Mutations in a minibinder directed at Coq4

The target was the coenzyme Q (ubiquinone) biosynthesis protein Coq4 from Limnothrix: MQKLPSLQFSGQLFSAETLFQWVDRLSDRLGLSQPPVVTREQLQACPPQSLGREWIELVTRHGYPLLTSGPRRKQLHDAIHVLTGYGTDDWGELEVQVFLLGCKFRHLHLPIVAGLLRRLGRSGQLTGPWRDRVQAAYRRGQAAADTFDPDNWPAEYLLDMPVVTVRECLGIPAQ

The starting design was a 63-residue minibinder: MHTDEEVVEAYKEAKKLYNEAKKEYKDNPDEFDDFAMEYYDILSLWYDKLTPKQLELVYRLEQ

This is the structural model for those sequences.
Amino acid sequence: MQKLPSLQFSGQLFSAETLFQWVDRLSDRLGLSQPPVVTREQLQACPPQSLGREWIELVTRHGYPLLTSGPRRKQLHDAIHVLTGYGTDDWGELEVQVFLLGCKFRHLHLPIVAGLLRRLGRSGQLTGPWRDRVQAAYRRGQAAADTFDPDNWPAEYLLDMPVVTVRECLGIPAQ
Amino acid sequence: MHTDEEVVEAYKEAKKLYNEAKKEYKDNPDEFDDFAMEYYDILSLWYDKLTPKQLELVYRLEQ
């Protein structure tokens, strides 16, 4: 989920800068920070319908920063939304996180999933066959697991390729 | 960070940061949830770098 942390909090004096500073401190302390994997200029130069173009258009449309610090997986996160087609709202972020669990299970992602489910429940968005929707995302990740490594996939070498072609090459099933 | 002692200290510093954020966002649960998601995601990547022994040490420090 990409929330636009801004001065629009209800009378609270918090900023996106504060959240990013905490994340950067943690990444630095744990030795996980890496140089930029991609640049805005690289993505902007990519042809229409390519991974790179869809990626820069996604972050631009939603007012997200292009992440150029922190771990590789964090820097590539929004590209996962491009590849999977899952939205950037709370539901889409839940689907991405469950998909990633299917690709590479990590017990620490369970609190993330629980938190997103709790948020969706509080906002009245946990309706209909939501369990099937979650299960479908998990099984899609399992199907991709043999060929797709969300930590190490070579995004920067695939930027010019059509998204459909990248998804197929990475073994990510269509929705 | 490769020694057992360095790993334990790094975890304690990460937990300290978590507790500081919990205090900072105590009246803003959605903002704390955003921090917590990032915290757990980053920690999961760090856990992948640990030896089995080091991971067991860290598990004992989890609450």

All structures and outcomes described here were predicted by computation, and none was measured experimentally.

The site combined hydrophobic helical surfaces, around target Trp22 and Leu26 and from Leu108 to Leu116, with basic residues including Arg73, Lys74, Arg106 and Arg119. The binder engaged it mainly through helix 2. Each variant was made from the incumbent, the best design so far, and compared with it.

(1) With tyrosine 25 to phenylalanine, glutamate 31 to tyrosine and tryptophan 46 to arginine, the predicted grip on the target neither tightened nor loosened. Binder Phe25, in helix 1, reached target Trp22, while Tyr31 and Arg46 hydrogen-bonded to the target backbone. Losses elsewhere, including binder Asp41's salt bridge to target Lys74, may have offset these gains. The starting design remained the incumbent.

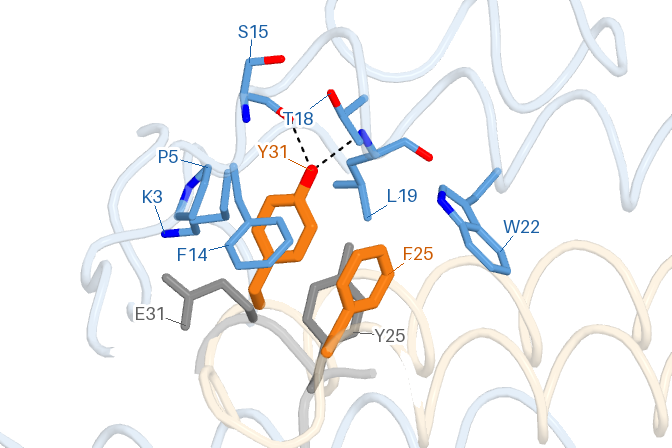
Glutamate 31 to tyrosine and tyrosine 25 to phenylalanine, with old side chains gray, new ones orange, and target residues including Phe14, Leu19 and Trp22 blue. Only one of the repeated predictions is pictured each time, with dashes for its possible hydrogen bonds; the description keeps to bonds found in a majority of the models.

(2) The tyrosine 40 to phenylalanine variant, set against the incumbent, was predicted to be an equivalent binder and was not kept. Either ring lay against target Leu108, Pro111 and Ile112, suggesting that the hydroxyl added little on this nonpolar patch.

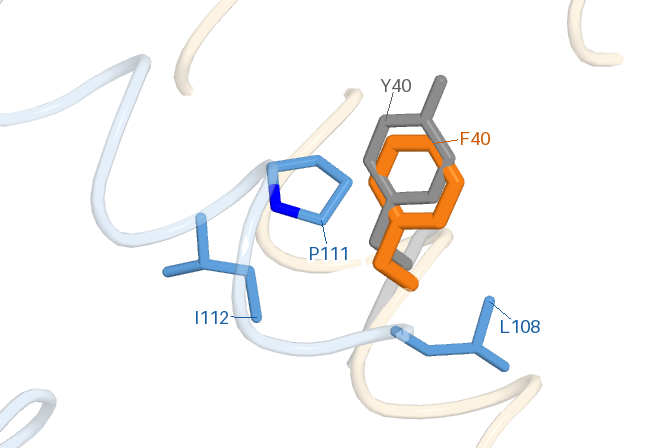
Tyrosine 40 to phenylalanine, with target Leu108, Pro111 and Ile112.

(3) Introduced together into helix 2, glutamate 31 to tyrosine, isoleucine 42 to valine and serine 44 to tyrosine were neutral for modelled binding. The smaller Val42 lost target Val23 but met Lys74, and binder Tyr44 exchanged hydrogen bonds to target Arg73 and His109 for packing against His109. These trades may have balanced, and the incumbent stood.

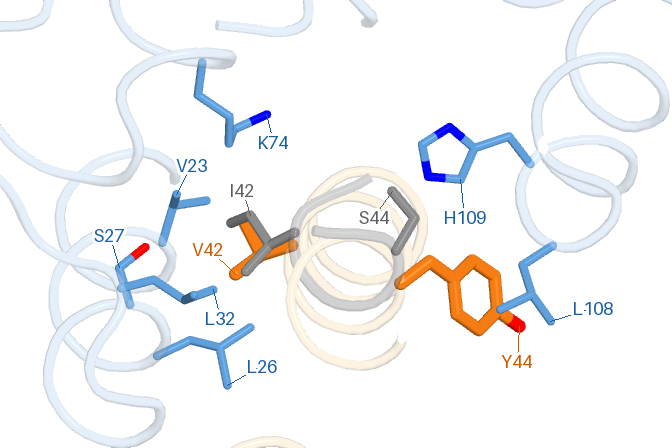
Isoleucine 42 to valine and serine 44 to tyrosine, with target Val23, Leu26, Leu108 and His109.

(4) Owing to the mutation of methionine 37 to phenylalanine, the predicted complex strengthened. This helix 2 residue kept its contacts with target Ile112 and Leu116 and added Gly115. Glycine leaves a hollow on a helix surface, which a broad, rigid ring probably covered better than flexible methionine did. The variant became the incumbent.

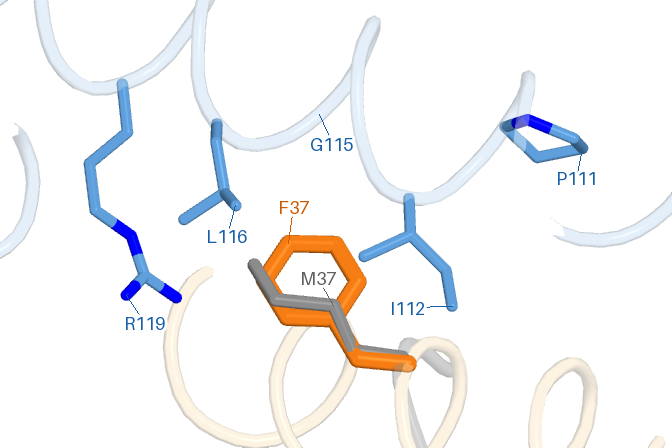
Methionine 37 to phenylalanine, with target Ile112, Gly115 and Leu116.

(5) For aspartate 34 to glycine, aspartate 41 to asparagine and leucine 43 to tyrosine, computed binding showed a large loss relative to the incumbent. Binder Asn41 still hydrogen-bonded to target His109 but, being uncharged, forfeited the salt bridges to Arg73 and Lys74. Binder Gly34 lost the bridge to target Arg119, whereas Tyr43 stayed against target Leu108. Lost charge pairing was a plausible cause, although no mutation was tested alone. All were discarded.

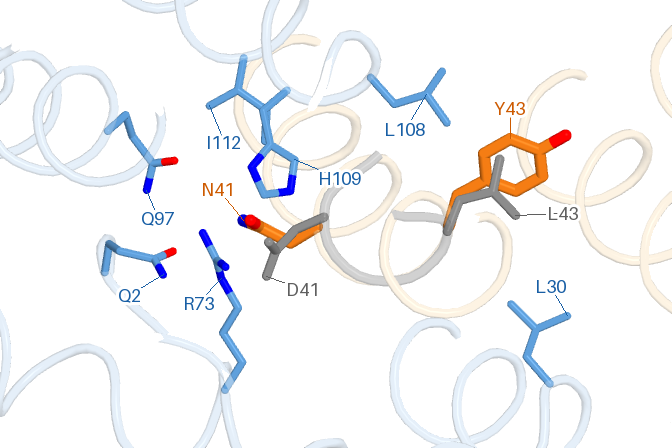
Aspartate 41 to asparagine and leucine 43 to tyrosine, with target Arg73, Leu108 and His109.

(6) The mutations glutamate 38 to aspartate, tyrosine 40 to arginine and aspartate 48 to proline greatly reduced predicted affinity and were rejected. The shorter Asp38 no longer paired with target Lys74, and binder Arg40 only grazed the hydrophobic patch. Binder Pro48 lost the salt bridge to target Arg106 and may also have strained helix 2. Their separate shares could not be assigned.

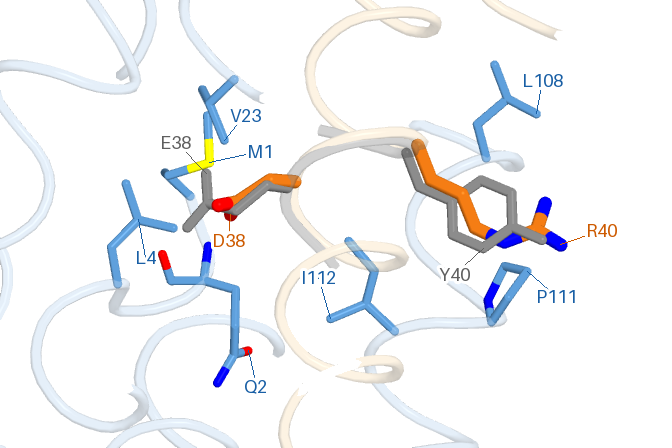
Glutamate 38 to aspartate and tyrosine 40 to arginine, with target Val23, Leu108 and Pro111.

(7) With aspartate 34 to alanine, aspartate 41 to serine and tyrosine 47 to phenylalanine, the modelled grip loosened sharply. The salt bridges from positions 34 and 41 to target Arg119, Arg73 and Lys74 disappeared again, and binder Phe47 kept target Leu108 but not His107. As in variant 5, binder Phe37 left target Gly115, suggesting that the helix had shifted. The incumbent was retained.

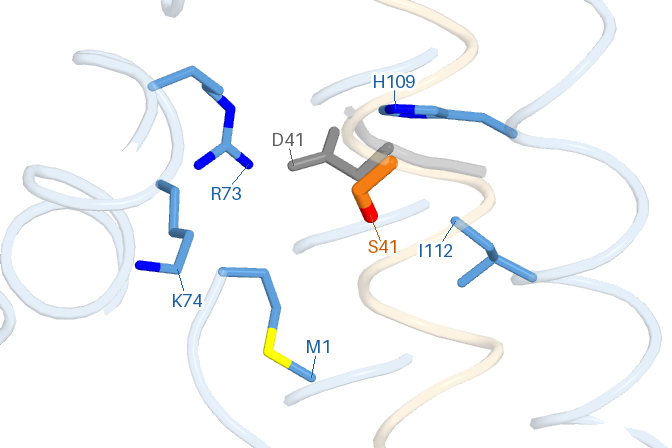
Aspartate 41 to serine, with target Arg73, Lys74 and His109.

(8) The variant combining alanine 14 to glycine, asparagine 28 to valine and aspartate 30 to glutamate was a predicted equal of the incumbent and was set aside. Binder positions 14, in helix 1, and 28, in the following loop, had scarcely met the target. Binder Glu30 kept a backbone hydrogen bond to target Arg119 but lost the salt bridges to Arg119 and Arg122, which therefore seemed dispensable.

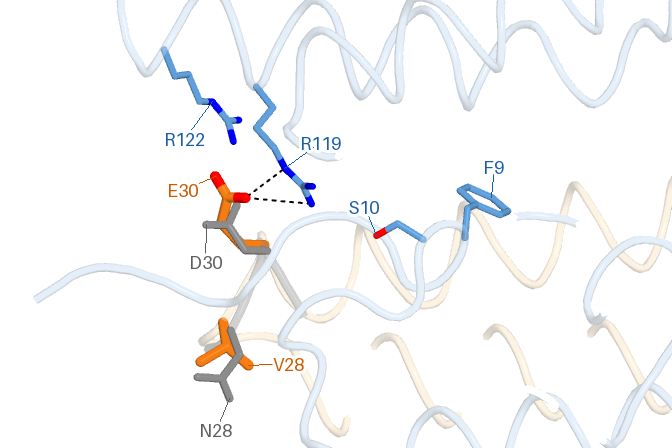
Aspartate 30 to glutamate and asparagine 28 to valine, with target Ser10, Arg119 and Arg122.

(9) Introduced alone, serine 44 to phenylalanine was a setback for predicted binding and was dropped. The ring touched target Arg73, Arg106, Leu108 and His109, but the hydrogen bond to His109 was lost, as were helix 1 contacts with target Trp22 and Arg25. Since tyrosine had been tolerated in variant 3, the missing hydroxyl may have mattered more than bulk, although the backgrounds differed.

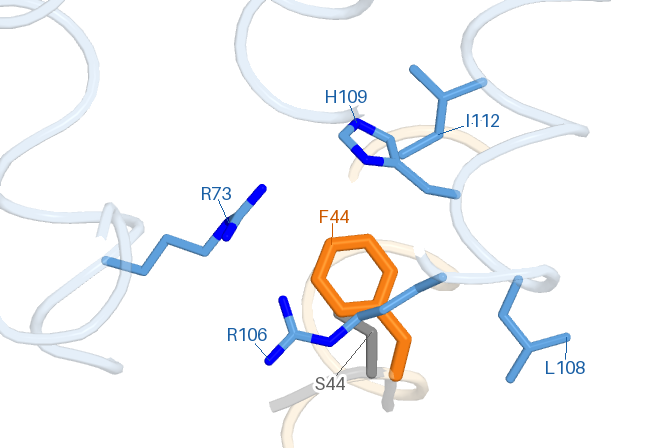
Serine 44 to phenylalanine, with target Arg73, Arg106, Leu108 and His109.

(10) After aspartate 30 to tyrosine, aspartate 34 to valine and aspartate 41 to glutamate, the modelled complex held about as well as before, and the incumbent stayed. Binder Tyr30 and Val34 replaced salt bridges with packing on target Arg119 and Leu19, respectively. Binder Glu41 lost target Lys74 and His109 yet remained paired with Arg73. This pointed to the charge at position 41, more than that at 34, as the likely problem in variants 5 and 7.

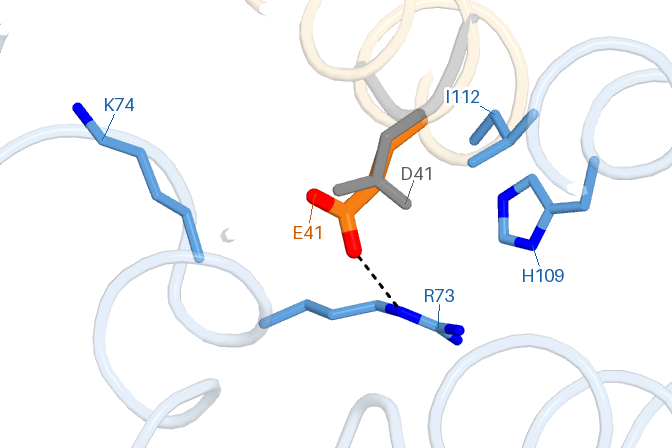
Aspartate 41 to glutamate, with target Arg73, Lys74 and His109.

(11) For asparagine 28 to serine, leucine 43 to aspartate and serine 44 to threonine, the result was a loss in computed binding. Binder Ser28 made no stable contact, and Thr44 hydrogen-bonded to the backbone of target Leu108, but binder Asp43 and Tyr40 both lost their packing against that leucine. A carboxylate probably suited this greasy surface poorly, though its effect was not isolated. Nothing was carried forward.

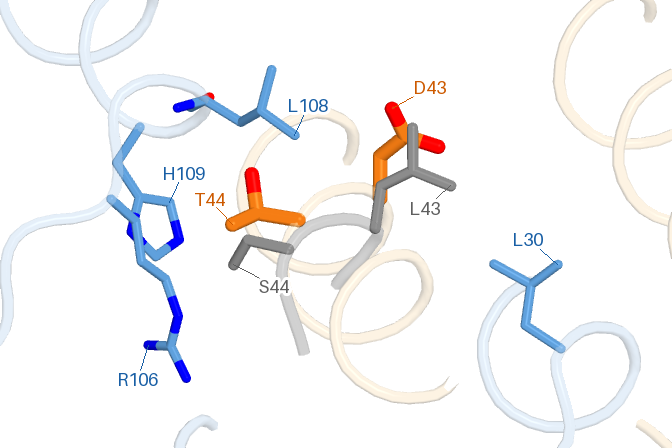
Serine 44 to threonine and leucine 43 to aspartate, with target Arg106, Leu108 and His109.

(12) The glutamate 31 to serine mutation was neutral with respect to predicted affinity and was not adopted. Early in helix 2, serine touched target Phe14 where glutamate had no lasting partner, apparently too small a gain to matter.

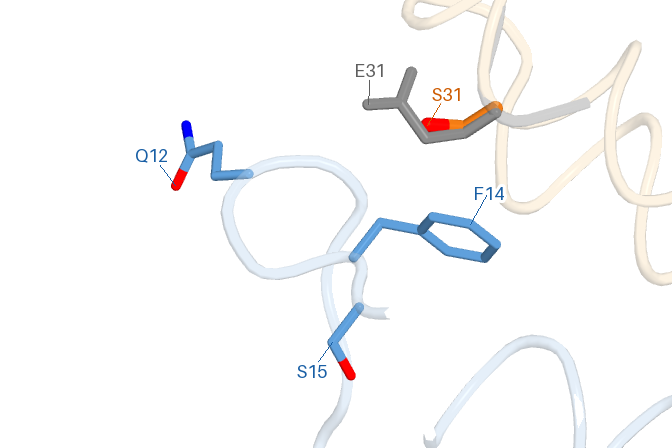
Glutamate 31 to serine, with target Gln12, Phe14 and Ser15.

(13) With aspartate 30 to proline, the expected grip was essentially unchanged, leaving the incumbent in place. Proline, often tolerated at the start of a helix, gave up the backbone hydrogen bond to target Arg119 and the salt bridges to Arg119 and Arg122. These interactions evidently contributed little.

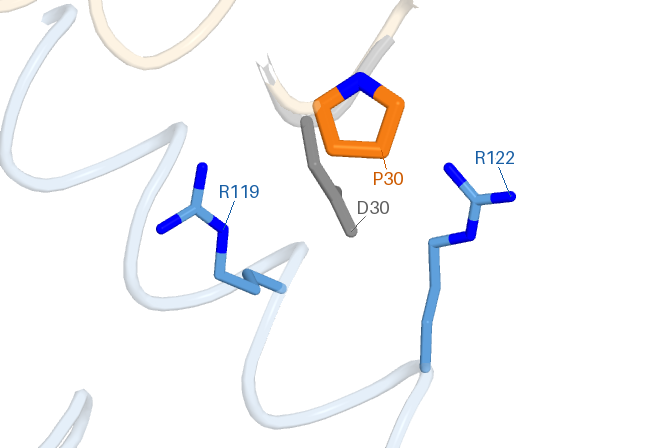
Aspartate 30 to proline, with target Arg119 and Arg122.

(14) The variant carrying asparagine 28 to tyrosine, leucine 45 to aspartate and tyrosine 59 to arginine was predicted to be a stronger binder and became the incumbent. Binder Asp45 lay against target Leu32 and Arg73, and binder Asp48 gained a salt bridge to that arginine. In helix 3, Arg59 and Glu62 hydrogen-bonded to target His107, while Tyr28 in the binder's loop found no consistent partner. The new polar contacts may have outweighed those lost between binder Asp41 and target Lys74 and between binder Ser44 and target His109, but no single mutation could be credited.

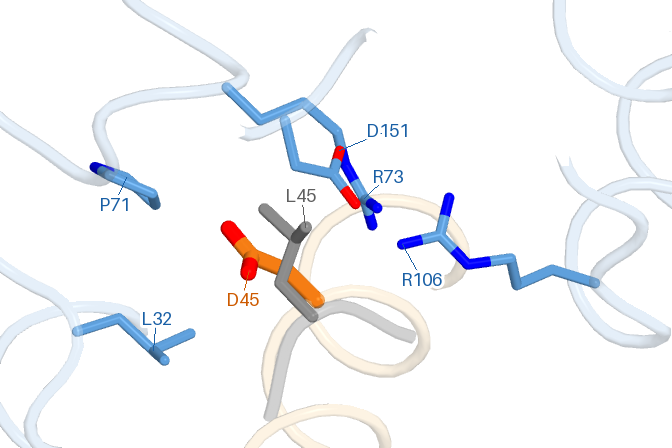
Leucine 45 to aspartate, with target Leu32, Pro71, Arg73 and Arg106.

(15) Introduced into this new incumbent, tyrosine 25 to methionine was a neutral change for predicted binding and was not retained. Methionine kept target Phe14 but lost Phe9, so a ring seemed unnecessary here. The bridge from binder Asp48 to target Arg73 also vanished without evident cost.

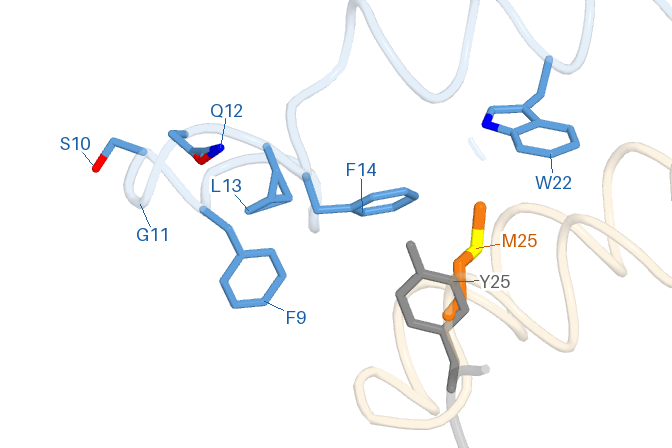
Tyrosine 25 to methionine, with target Phe9, Phe14 and Trp22.

(16) Owing to glutamate 38 to tyrosine, aspartate 48 to isoleucine and glutamate 62 to alanine, the computed complex weakened. Binder Tyr38 packed widely, including against target Leu19, Phe20 and Val23, but could not form a salt bridge with Lys74. Binder Ile48 lost the bridges to target Arg73 and Arg106, and Ala62 the hydrogen bond to target His107. Extra packing apparently did not compensate for removing these acids together, and the variant was discarded.

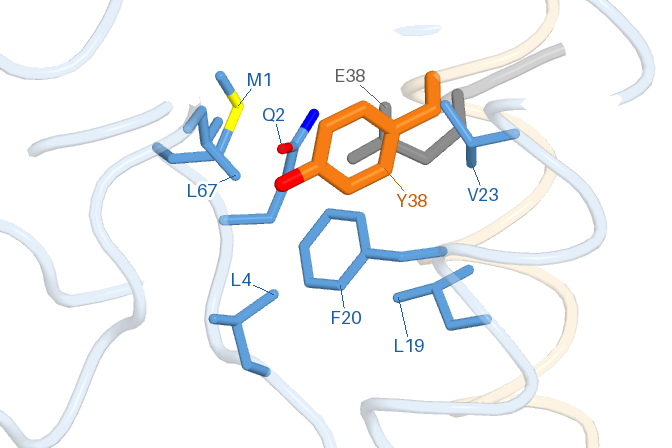
Glutamate 38 to tyrosine, with target Leu19, Phe20 and Val23.

The best design overall was variant 14, which carried Tyr28, Phe37, Asp45 and Arg59 and was predicted to bind better than the start: MHTDEEVVEAYKEAKKLYNEAKKEYKDYPDEFDDFAFEYYDILSDWYDKLTPKQLELVRRLEQ

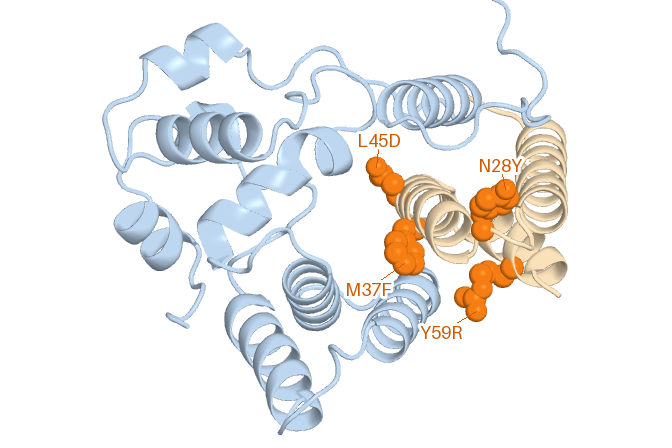
The final complex, with the target pale blue, the binder pale orange and side chains differing from the start as orange spheres.

The predictions favored a binder whose helix 2 matched nonpolar side chains to the target's hydrophobic surfaces and acids to its basic cluster. Phenylalanine at binder position 37, over target Gly115, was the only individually demonstrated gain. Position 40 accepted tyrosine or phenylalanine, and binder Leu43 and Tyr47 joined it around target Leu108. An acid at binder position 41, facing target Arg73, appeared central, with Glu38 and Asp48 as probable supports. Binder Asp45 and Arg59 were favored only as part of a combination, while positions 25, 30 and 31 tolerated change. The predictions disfavored phenylalanine at 44 and, on the evidence of combined mutations, an uncharged residue at 41, arginine at 40, aspartate at 43, and the joint replacement of binder Glu38 and Asp48.